Interviewer: What is the target, and where is the site?

Designer: It is a BrnT family toxin from an Alphaproteobacteria bacterium. The site spans strands, a loop and a helix, and the binder is an antibody Fv. Every structure and binding effect here is predicted, and none is measured.

Interviewer: The target sequence is: MPLQIEFDPAKEATNLRVHGVSLAQAEALLEGFTVLQQDERFNYGETRIIAIGEIAGVEFTCVYTRRGEAYRVISLRRASRRERDVYREAKAAAARGEET

The starting heavy and light chains, each numbered sequentially, are: VH: QVQLQQSDAELVKPGASVKISCKASGYTFTSSSMHWAKQKPEQGLEWIGYIIIAYDITKYNEKFKGKATLTADKSSSTAYMQLNSLTSEDSAVYFCKRGVIDHWGQGTTLTVSS VL: DIQMTQSPASLSVSVGETVTITCRASENIDEFLAWYQQKQGKSPQLLVYAASSLADGVPSRFSGSGSGTQYSLKINSLQSEDFGSYYCQHDYDDPETFGGGTRLEIK

Predicted structure:
Amino acid sequence: MPLQIEFDPAKEATNLRVHGVSLAQAEALLEGFTVLQQDERFNYGETRIIAIGEIAGVEFTCVYTRRGEAYRVISLRRASRRERDVYREAKAAAARGEET
Amino acid sequence: QVQLQQSDAELVKPGASVKISCKASGYTFTSSSMHWAKQKPEQGLEWIGYIIIAYDITKYNEKFKGKATLTADKSSSTAYMQLNSLTSEDSAVYFCKRGVIDHWGQGTTLTVSS
Amino acid sequence: DIQMTQSPASLSVSVGETVTITCRASENIDEFLAWYQQKQGKSPQLLVYAASSLADGVPSRFSGSGSGTQYSLKINSLQSEDFGSYYCQHDYDDPETFGGGTRLEIK
């Protein structure tokens, strides 16, 4: 089944203005290899997840929550240098079939 | 409630090694990275490195390569930092912290004295 | 390494005043900037992340701003509990680095 992506229209407008990318593009990121961490910066409601992944070969970072089967996407931006380095290392390790 | 409980203060001689622990509770240990920082009295903070626990990825500040070794034990939800070949320059308070900017442990004071 | 230059190093002000602390990064850090408060003998506590996002439980008199290489923390209407040390930190690249700190004292 395709991923169920949803987002707040106000967050979409902000993300387009600030980062130049639509939250709808998070589907491509979430369908691929991702490095996942819990977003500890936001802590008194639903758990937010930080996902580092790719859209068309370019590394992005997505923040989302789960709402049932849906991914409620909160932000999407280009990955930092640190995030790209972590992602590349994790992806390389996964391709070798290692880490277990 | 998130808690990071660090091991007690250490007094050690030059040349020794020490292993500082950071026991995590109140969250899923493997869902976050663990960072370590050094603070000397009346000085700024220095980042030592981190471990991304779920992926077993460690990264070190070049300044601390060979000095610090970061590990984690998933079964006890405890992160560790070992400091080797101690000198008086290693005397400081050391903090663990969850993720880049989130919760900090209470600090562990290390005193290296002859 | 990306260096963070924080100013002023110390500041003496009265309760009720407004202060601004600045950090300059040696290269673009694209808003990967946090602000911490540290009381003497205690661990740092997060005030602001992502340059302008206020951490949970932090009073609205605190605000962060900036982009590129220039960032600021503003504290409106200072309270007695706001005195202590403040640090900026980037996490754009490895190593992450901290500003040199600002000690905020009661005048």
């Amino acid at each position: 089944m395709p991923l169920q992506i949803e987002f707040d229209p106000a967050k979409e407008a902000t993300n387009l203005r600030v980062h130049g990318v639509s939250l709808a593009q998070a589907e491509a990121l979430l369908e691929g290899f991702t490095v996942l961490q819990q977003d500890e910066r936001f802590n008194y409601g639903e758990t937010r997840i930080i996902a580092i992944g790719e859209i068309a070969g370019v590394e992005f970072t997505c923040v989302y929550t789960r709402r049932g089967e849906a991914y409620r996407v909160i932000s999407l931006r280009r990955a930092s240098r640190r995030e790209r380095d972590v992602y590349r290392e994790a992806k390389a390790a996964a391709a070798r079939g290692e880490e277990t | 409630q998130v808690q990071l409980q660090q091991s007690d203060a250490e007094l050690v001689k030059p040349g020794a090694s020490v292993k500082i622990s950071c026991k995590a509770s109140g969250y899923t240990f493997t869902s976050s990275s663990m960072h370590w920082a050094k603070q000397k009295p009346e000085q700024g903070l220095e980042w030592i490195g981190y471990i991304i626990i779920a992926y077993d990825i460690t990264k070190y500040n070049e300044k601390f390569k060979g000095k610090a070794t970061l590990t984690a034990d998933k079964s006890s939800s405890t992160a560790y930092m070992q400091l080797n070949s101690l000198t008086s320059e290693d005397s400081a308070v050391y903090f663990c912290k969850r993720g880049v900017i989130d919760h900090w442990g209470q600090g562990t004071t290390l005193t290296v004295s002859s | 390494d990306i260096q963070m230059t924080q100013s002023p190093a110390s500041l003496s002000v009265s309760v009720g005043e407004t202060v601004t602390i600045t950090c300059r990064a040696s290269e673009n850090i694209d808003e990967f900037l946090a602000w911490y408060q540290q009381k003497q003998g205690k661990s740092p506590q997060l005030l602001v992340y992502a340059a302008s996002s206020l951490a949970d439980g932090v009073p609205s008199r605190f605000s962060g701003s900036g982009s590129g290489t220039q960032y600021s923390l503003k504290i409106n209407s200072l309270q007695s509990e706001d005195f202590g040390s403040y640090y900026c930190q980037h996490d754009y690249d490895d190593p992450e680095t901290f500003g040199g700190g600002t000690r905020l004292e009661i005048k």

Should heavy arginine 98 to tyrosine with light phenylalanine 32 to serine count as a gain-of-binding variant?

Designer: No, it is predicted to lose a great deal. In the starting design, heavy Arg98 rests against target Glu40, and light Phe32 against target Arg77 and Ser80. The variant has no reliable placement, so I can't tell whether the lost charge or the lost ring matters more.

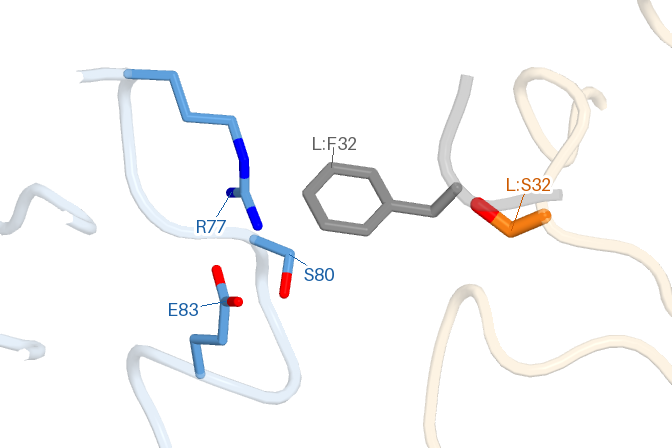
Light phenylalanine 32 to serine, old side chain gray and new orange, with target Arg77, Ser80 and Glu83 in blue. Throughout, dashed lines are the polar contacts of just the one model drawn; some don't hold up in repeat predictions, and the text doesn't count them.

Interviewer: Does heavy glycine 99 to glutamine with light tyrosine 92 to phenylalanine outperform the current lead?

Designer: No, it is predicted to underperform badly. Heavy Gly99 only grazes target Glu40, while light Tyr92 makes backbone hydrogen bonds along target Ser80 to Arg82. Phenylalanine could keep those, which casts suspicion on the glutamine, but the new complex is too uncertain to tell.

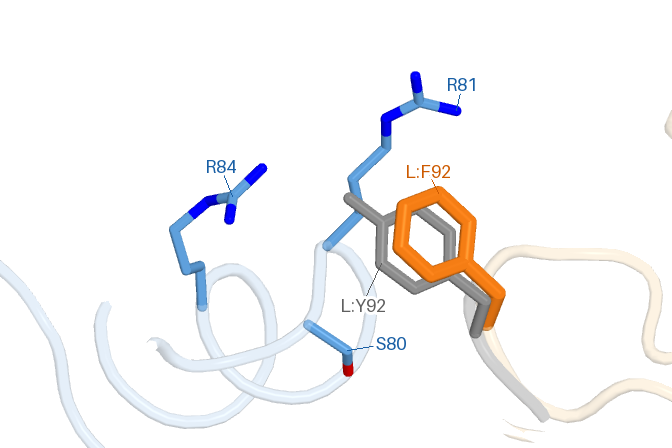
Light tyrosine 92 to phenylalanine, overlaid on the earlier pose, near target Ser80, Arg81 and Arg84.

Interviewer: Does heavy tyrosine 55 to threonine with light tyrosine 49 to tryptophan hurt binding?

Designer: Yes, severely, in the prediction. Heavy Tyr55 touches target Val35 and hydrogen-bonds to the backbone of target Leu36, while light Tyr49 meets target Arg41. Threonine may be too short or tryptophan too bulky, though no dependable structure emerges to show either.

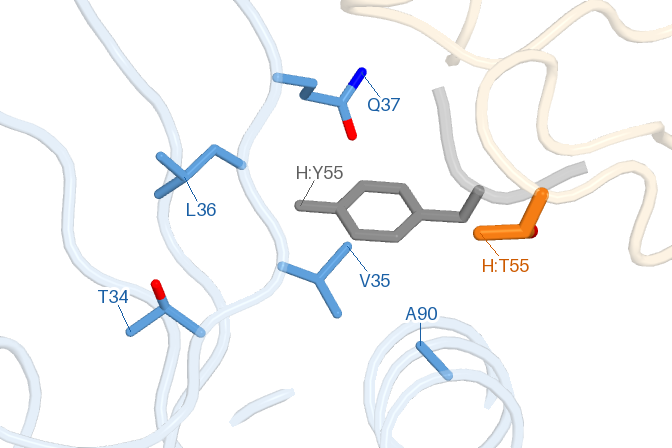
Heavy tyrosine 55 to threonine, near target Val35 and Leu36.

Interviewer: What is the impact of heavy glycine 99 to lysine on binding strength?

Designer: Predicted strength decreases sharply. A residue that hardly reaches the target becomes long and positive. Crowding or repulsion from nearby target Arg82 is plausible, but the new contacts are unresolved.

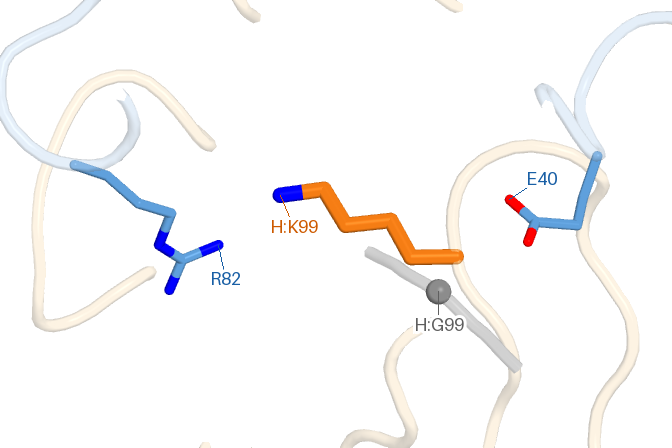
Heavy glycine 99 to lysine, overlaid on the earlier pose, near target Glu40 and Arg82.

Interviewer: Does heavy tyrosine 55 to phenylalanine with heavy isoleucine 57 to leucine hurt or help?

Designer: It hurts predicted binding greatly, leaving no convincing pose. Heavy position 55 loses its hydroxyl, and the side chain lying against target Glu89 and Ala90 changes its branching. This pair can't separate the two effects.

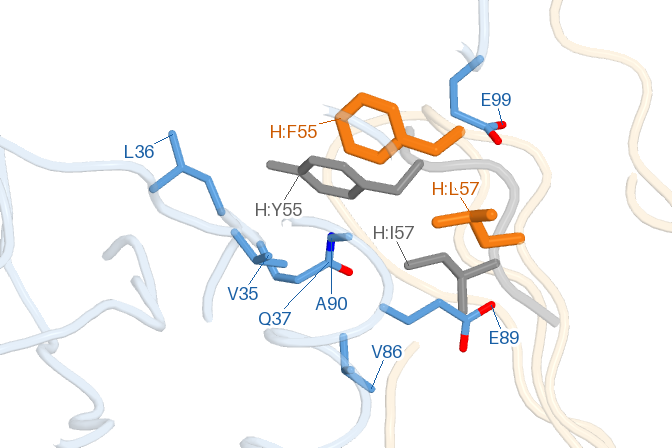
Heavy tyrosine 55 to phenylalanine and isoleucine 57 to leucine, overlaid on the earlier pose, near target Val35, Leu36, Glu89 and Ala90.

Interviewer: Verdict on heavy tyrosine 55 to alanine with heavy valine 100 to tyrosine?

Designer: Detrimental, as modelled. Alanine removes the ring that covers target Val35, and tyrosine enlarges a residue that just brushes target Arg82. Where the variant sits is unclear, and the starting design remains the current lead.

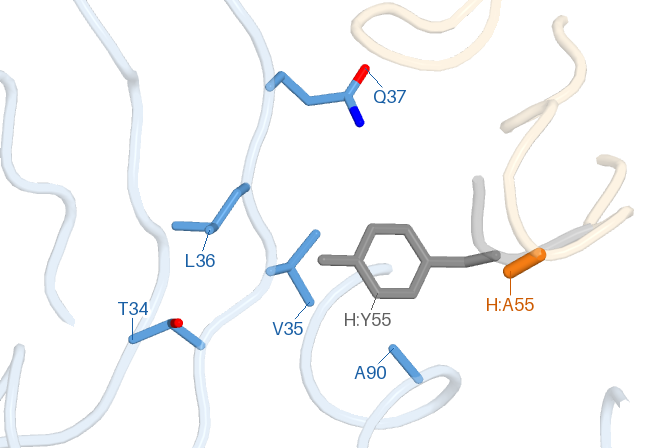
Heavy tyrosine 55 to alanine, overlaid on the earlier pose, near target Val35 and Leu36.

Interviewer: Is light phenylalanine 32 to histidine with light aspartate 94 to phenylalanine a gain-of-binding variant?

Designer: Yes, it gains predicted binding and becomes the current lead. Light His32 keeps the contact with target Ser80 but not Arg77. Light position 94 trades a salt bridge to target Arg82 for packing across target Arg82, Asp85 and Val86. Salt bridges also appear from heavy Lys59 to target Asp85 and from heavy Arg98 to target Glu40. Covering more of the helix may help, but neither mutation is isolated.

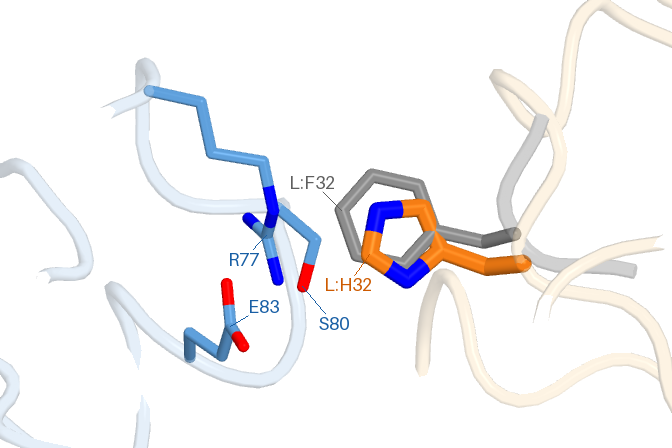
Light phenylalanine 32 to histidine, near target Arg77, Ser80 and Glu83.

Interviewer: Does light glutamate 27 to proline with light aspartate 93 to glutamate outperform that lead?

Designer: No, it is predicted to fall far short. Both original acids form salt bridges with target Arg81. Proline removes one charge and glutamate moves the other, which may break that arrangement, although the resulting pose can't be trusted.

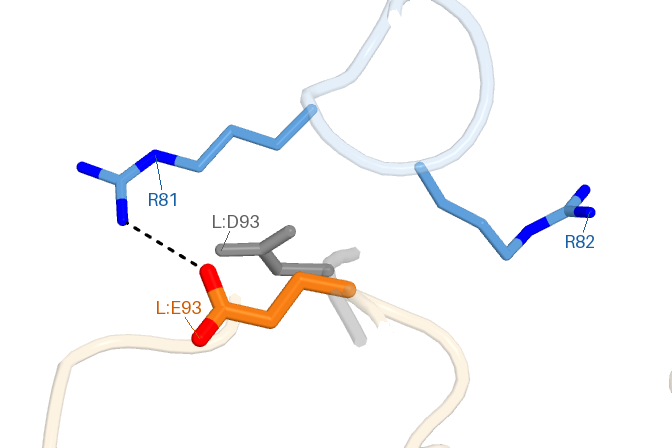
Light aspartate 93 to glutamate, near target Arg81 and Arg82.

Interviewer: Does heavy isoleucine 52 to phenylalanine with heavy isoleucine 57 to leucine hurt?

Designer: No, predicted binding is essentially unchanged, and neither is kept. Heavy Phe52 reaches target Val35 and Gln37 as well as the original Val86, while heavy Leu57 retains target Glu89 and Ala90. Lost hydrogen bonds, from heavy Ser33 to target Gln37 and heavy Tyr50 to target Arg82, may offset the extra packing.

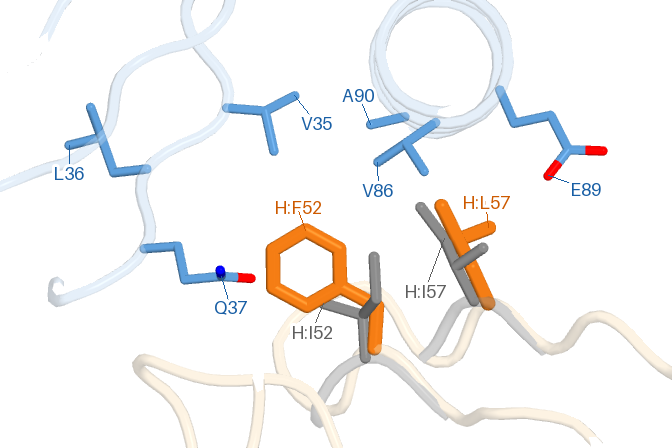
Heavy isoleucine 52 to phenylalanine and isoleucine 57 to leucine, near target Val35, Gln37, Val86, Glu89 and Ala90.

Interviewer: Identify the impact of heavy valine 100 to tyrosine alone.

Designer: Computed binding strength drops steeply. In the current lead, heavy Val100 sits against target Asp39. The larger ring may not fit these particular surroundings, but without a reliable structure the contacts don't explain it.

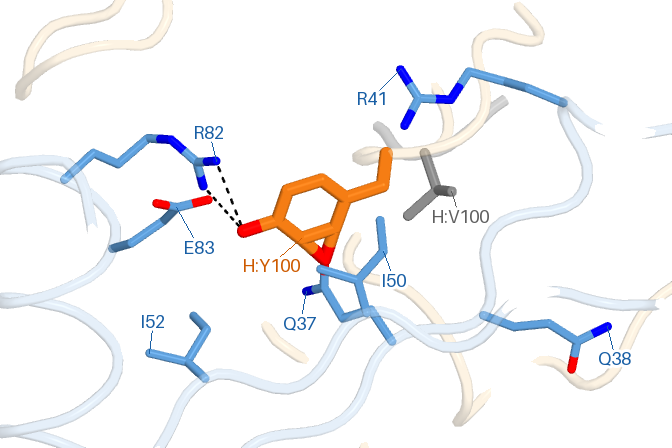
Heavy valine 100 to tyrosine, near target Gln37, Arg41, Ile50 and Arg82.

Interviewer: Say whether heavy serine 31 to histidine with heavy valine 100 to aspartate hurts or helps.

Designer: It is predicted to hurt. Heavy position 100 swaps its contact with target Asp39 for a salt bridge to target Arg82. However, heavy position 31 loses its backbone hydrogen bond to target Gln38, and the bonds from heavy Ser33 and Tyr50 go too. One new charge pair apparently doesn't compensate.

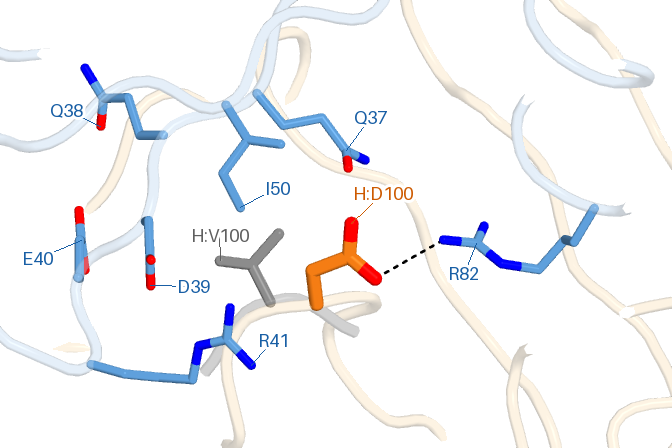
Heavy valine 100 to aspartate, near target Asp39 and Arg82.

Interviewer: Verdict on light tyrosine 49 to phenylalanine with light phenylalanine 94 to aspartate?

Designer: Neutral in the prediction, so the current lead stays. Light Phe49 keeps target Arg41 and adds target Phe42. Light Asp94 recovers its salt bridge to target Arg82 but gives up the broader helix packing. These changes may cancel.

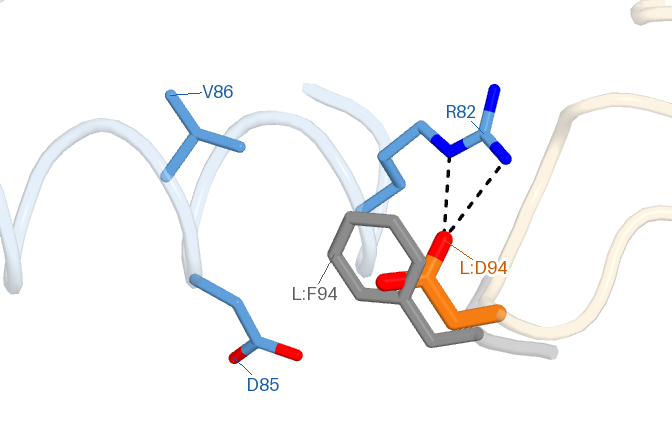
Light phenylalanine 94 to aspartate, near target Arg82, Asp85 and Val86.

Interviewer: Should heavy tyrosine 55 to phenylalanine alone be considered a gain?

Designer: No, the predicted loss is large, with no dependable placement. Only the hydroxyl is removed, suggesting that its hydrogen bond to the backbone of target Leu36 matters in this lead.

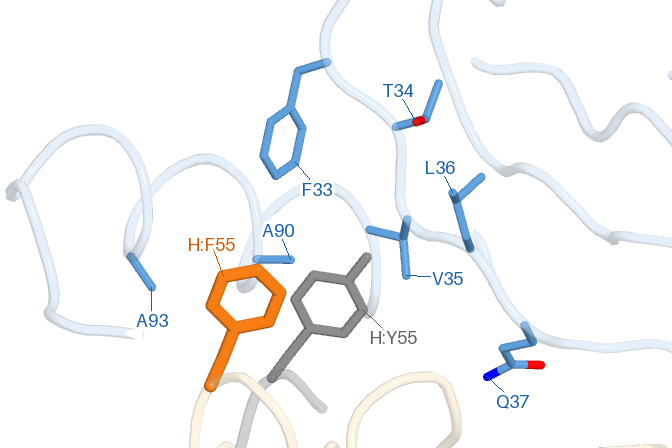
Heavy tyrosine 55 to phenylalanine, near target Phe33, Val35, Leu36 and Ala90.

Interviewer: Does light phenylalanine 94 to tryptophan outperform the current lead?

Designer: No, it is expected to underperform. Tryptophan keeps the packing against target Arg82, Asp85 and Val86 and adds a hydrogen bond to that aspartate. Yet heavy Ser33 and Tyr50 lose their hydrogen bonds, perhaps because the larger ring shifts the fit.

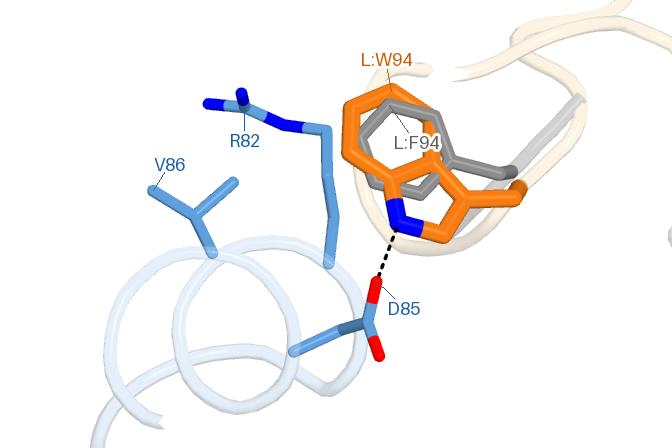
Light phenylalanine 94 to tryptophan, near target Arg82, Asp85 and Val86.

Interviewer: Does heavy isoleucine 52 to phenylalanine with heavy valine 100 to tyrosine hurt?

Designer: No, it helps predicted binding, and both are carried forward. Heavy Phe52 again extends from target Val86 to Val35 and Gln37. Heavy Tyr100 keeps target Asp39 and adds target Gln37 and Ile50. Since this tyrosine fares poorly alone and the phenylalanine's earlier pairing is neutral, I infer that the rings work together, possibly around target Gln37.

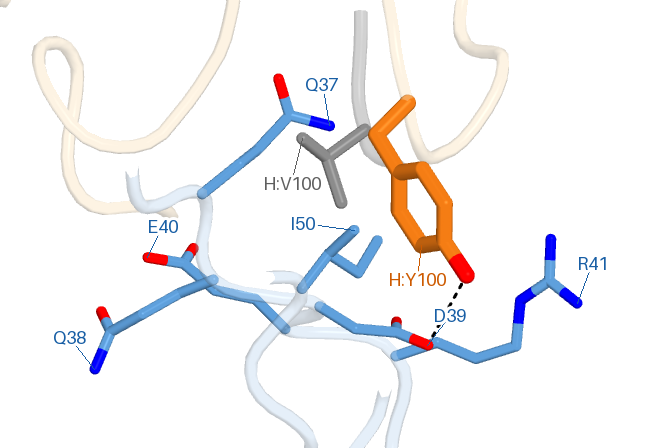
Heavy valine 100 to tyrosine, near target Gln37, Asp39 and Ile50.

Interviewer: What impact does heavy glycine 99 to aspartate have?

Designer: Predicted binding strength increases greatly, making this the current lead. Glycine has no steady target contact, whereas aspartate forms a salt bridge with target Arg82. Charge matching would also fit the poor results with lysine and glutamine here, though those come from the starting design.

The neighbors adjust too. Heavy Arg98 and Tyr100 gain hydrogen bonds to the backbone of target Gln38 and Glu40, respectively. Heavy Ser31 and Tyr55 lose theirs, so the bond to target Leu36 seems dispensable in this setting.

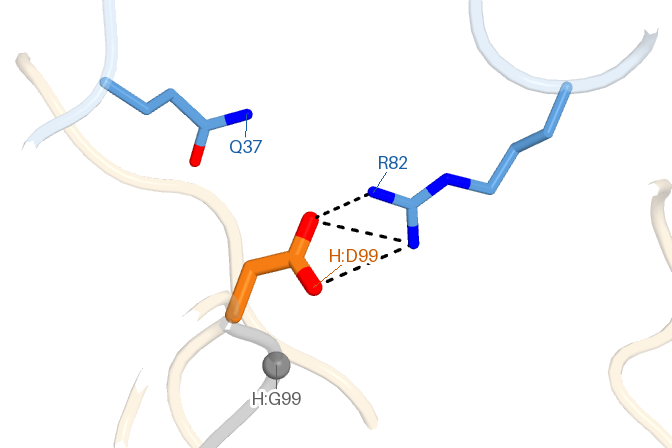
Heavy glycine 99 to aspartate, near target Gln37 and Arg82.

Interviewer: On this lead, does light phenylalanine 94 to tryptophan hurt or help?

Designer: Neither, as computed, so phenylalanine stays. Both rings contact target Arg82 and Val86, and tryptophan again hydrogen-bonds to target Asp85. Nothing is lost elsewhere this time, which may explain why it is tolerated.

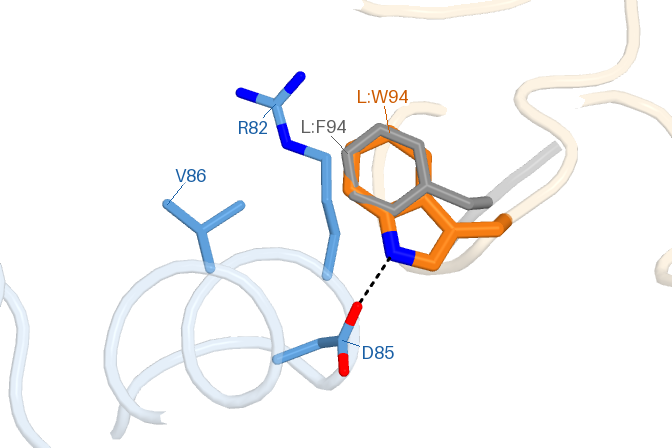
Light phenylalanine 94 to tryptophan, beside target Arg82, Asp85 and Val86.

Interviewer: Verdict on heavy tyrosine 50 to arginine with heavy tyrosine 55 to serine?

Designer: Strongly detrimental in the prediction. Heavy Tyr50 covers target Val86, and heavy Tyr55 now lies against target Phe33, Val35 and Ala90. A charged residue and a small polar one probably suit that hydrophobic surface poorly, though the variant can't be placed with confidence.

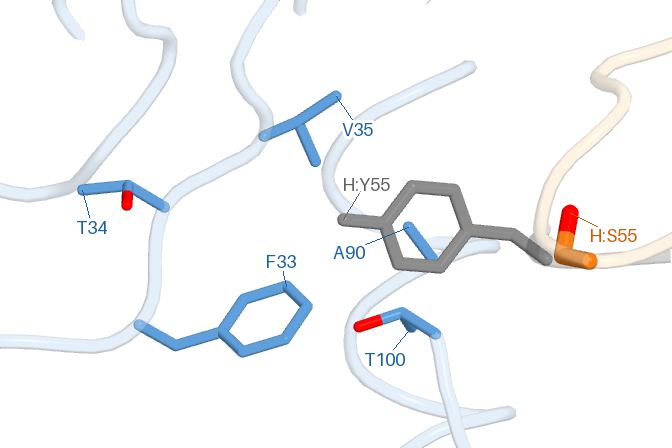
Heavy tyrosine 55 to serine, overlaid on the earlier pose, near target Phe33, Val35 and Ala90.

Interviewer: Which design is best overall?

Designer: The one carrying heavy Phe52, Asp99 and Tyr100 with light His32 and Phe94. It is predicted to bind far better than the start, with a confidently modelled interface.

Its sequence is: VH: QVQLQQSDAELVKPGASVKISCKASGYTFTSSSMHWAKQKPEQGLEWIGYIFIAYDITKYNEKFKGKATLTADKSSSTAYMQLNSLTSEDSAVYFCKRDYIDHWGQGTTLTVSS VL: DIQMTQSPASLSVSVGETVTITCRASENIDEHLAWYQQKQGKSPQLLVYAASSLADGVPSRFSGSGSGTQYSLKINSLQSEDFGSYYCQHDYDFPETFGGGTRLEIK

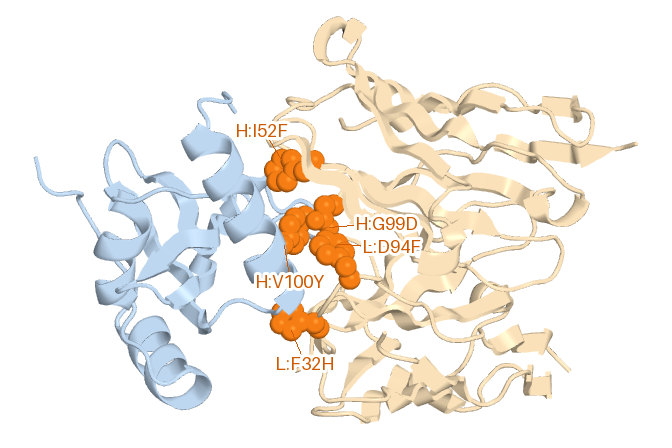
The whole final complex, target pale blue and binder pale orange, with side chains that differ from the start as orange spheres.

Interviewer: What does this target want from a binder?

Designer: The predictions favor acids around the helix arginines: light Glu27 and Asp93 for target Arg81, and heavy Asp99 and light Glu96 for target Arg82. Heavy Asp99 is the clearest single gain. Basic residues meet the target's acids, with heavy Lys59 at target Asp85 and Glu89, and heavy Arg98 at target Glu40.

They also favor aromatic cover. Heavy Tyr50, Phe52 and Tyr55, helped by heavy Ile57, spread over target Phe33, Val35, Val86 and Ala90. Heavy Tyr100 reaches target Ile50, but is favored only alongside heavy Phe52. Light Tyr92 holds the start of the helix through backbone hydrogen bonds. Light position 94 is more permissive, although tryptophan offers nothing over phenylalanine.

They argue against lysine at heavy position 99, replacing heavy Tyr55, and disturbing both acids at target Arg81 together. An added hydrogen bond or salt bridge does not ensure better predicted binding, so judge each mutation by what the rest of the interface keeps.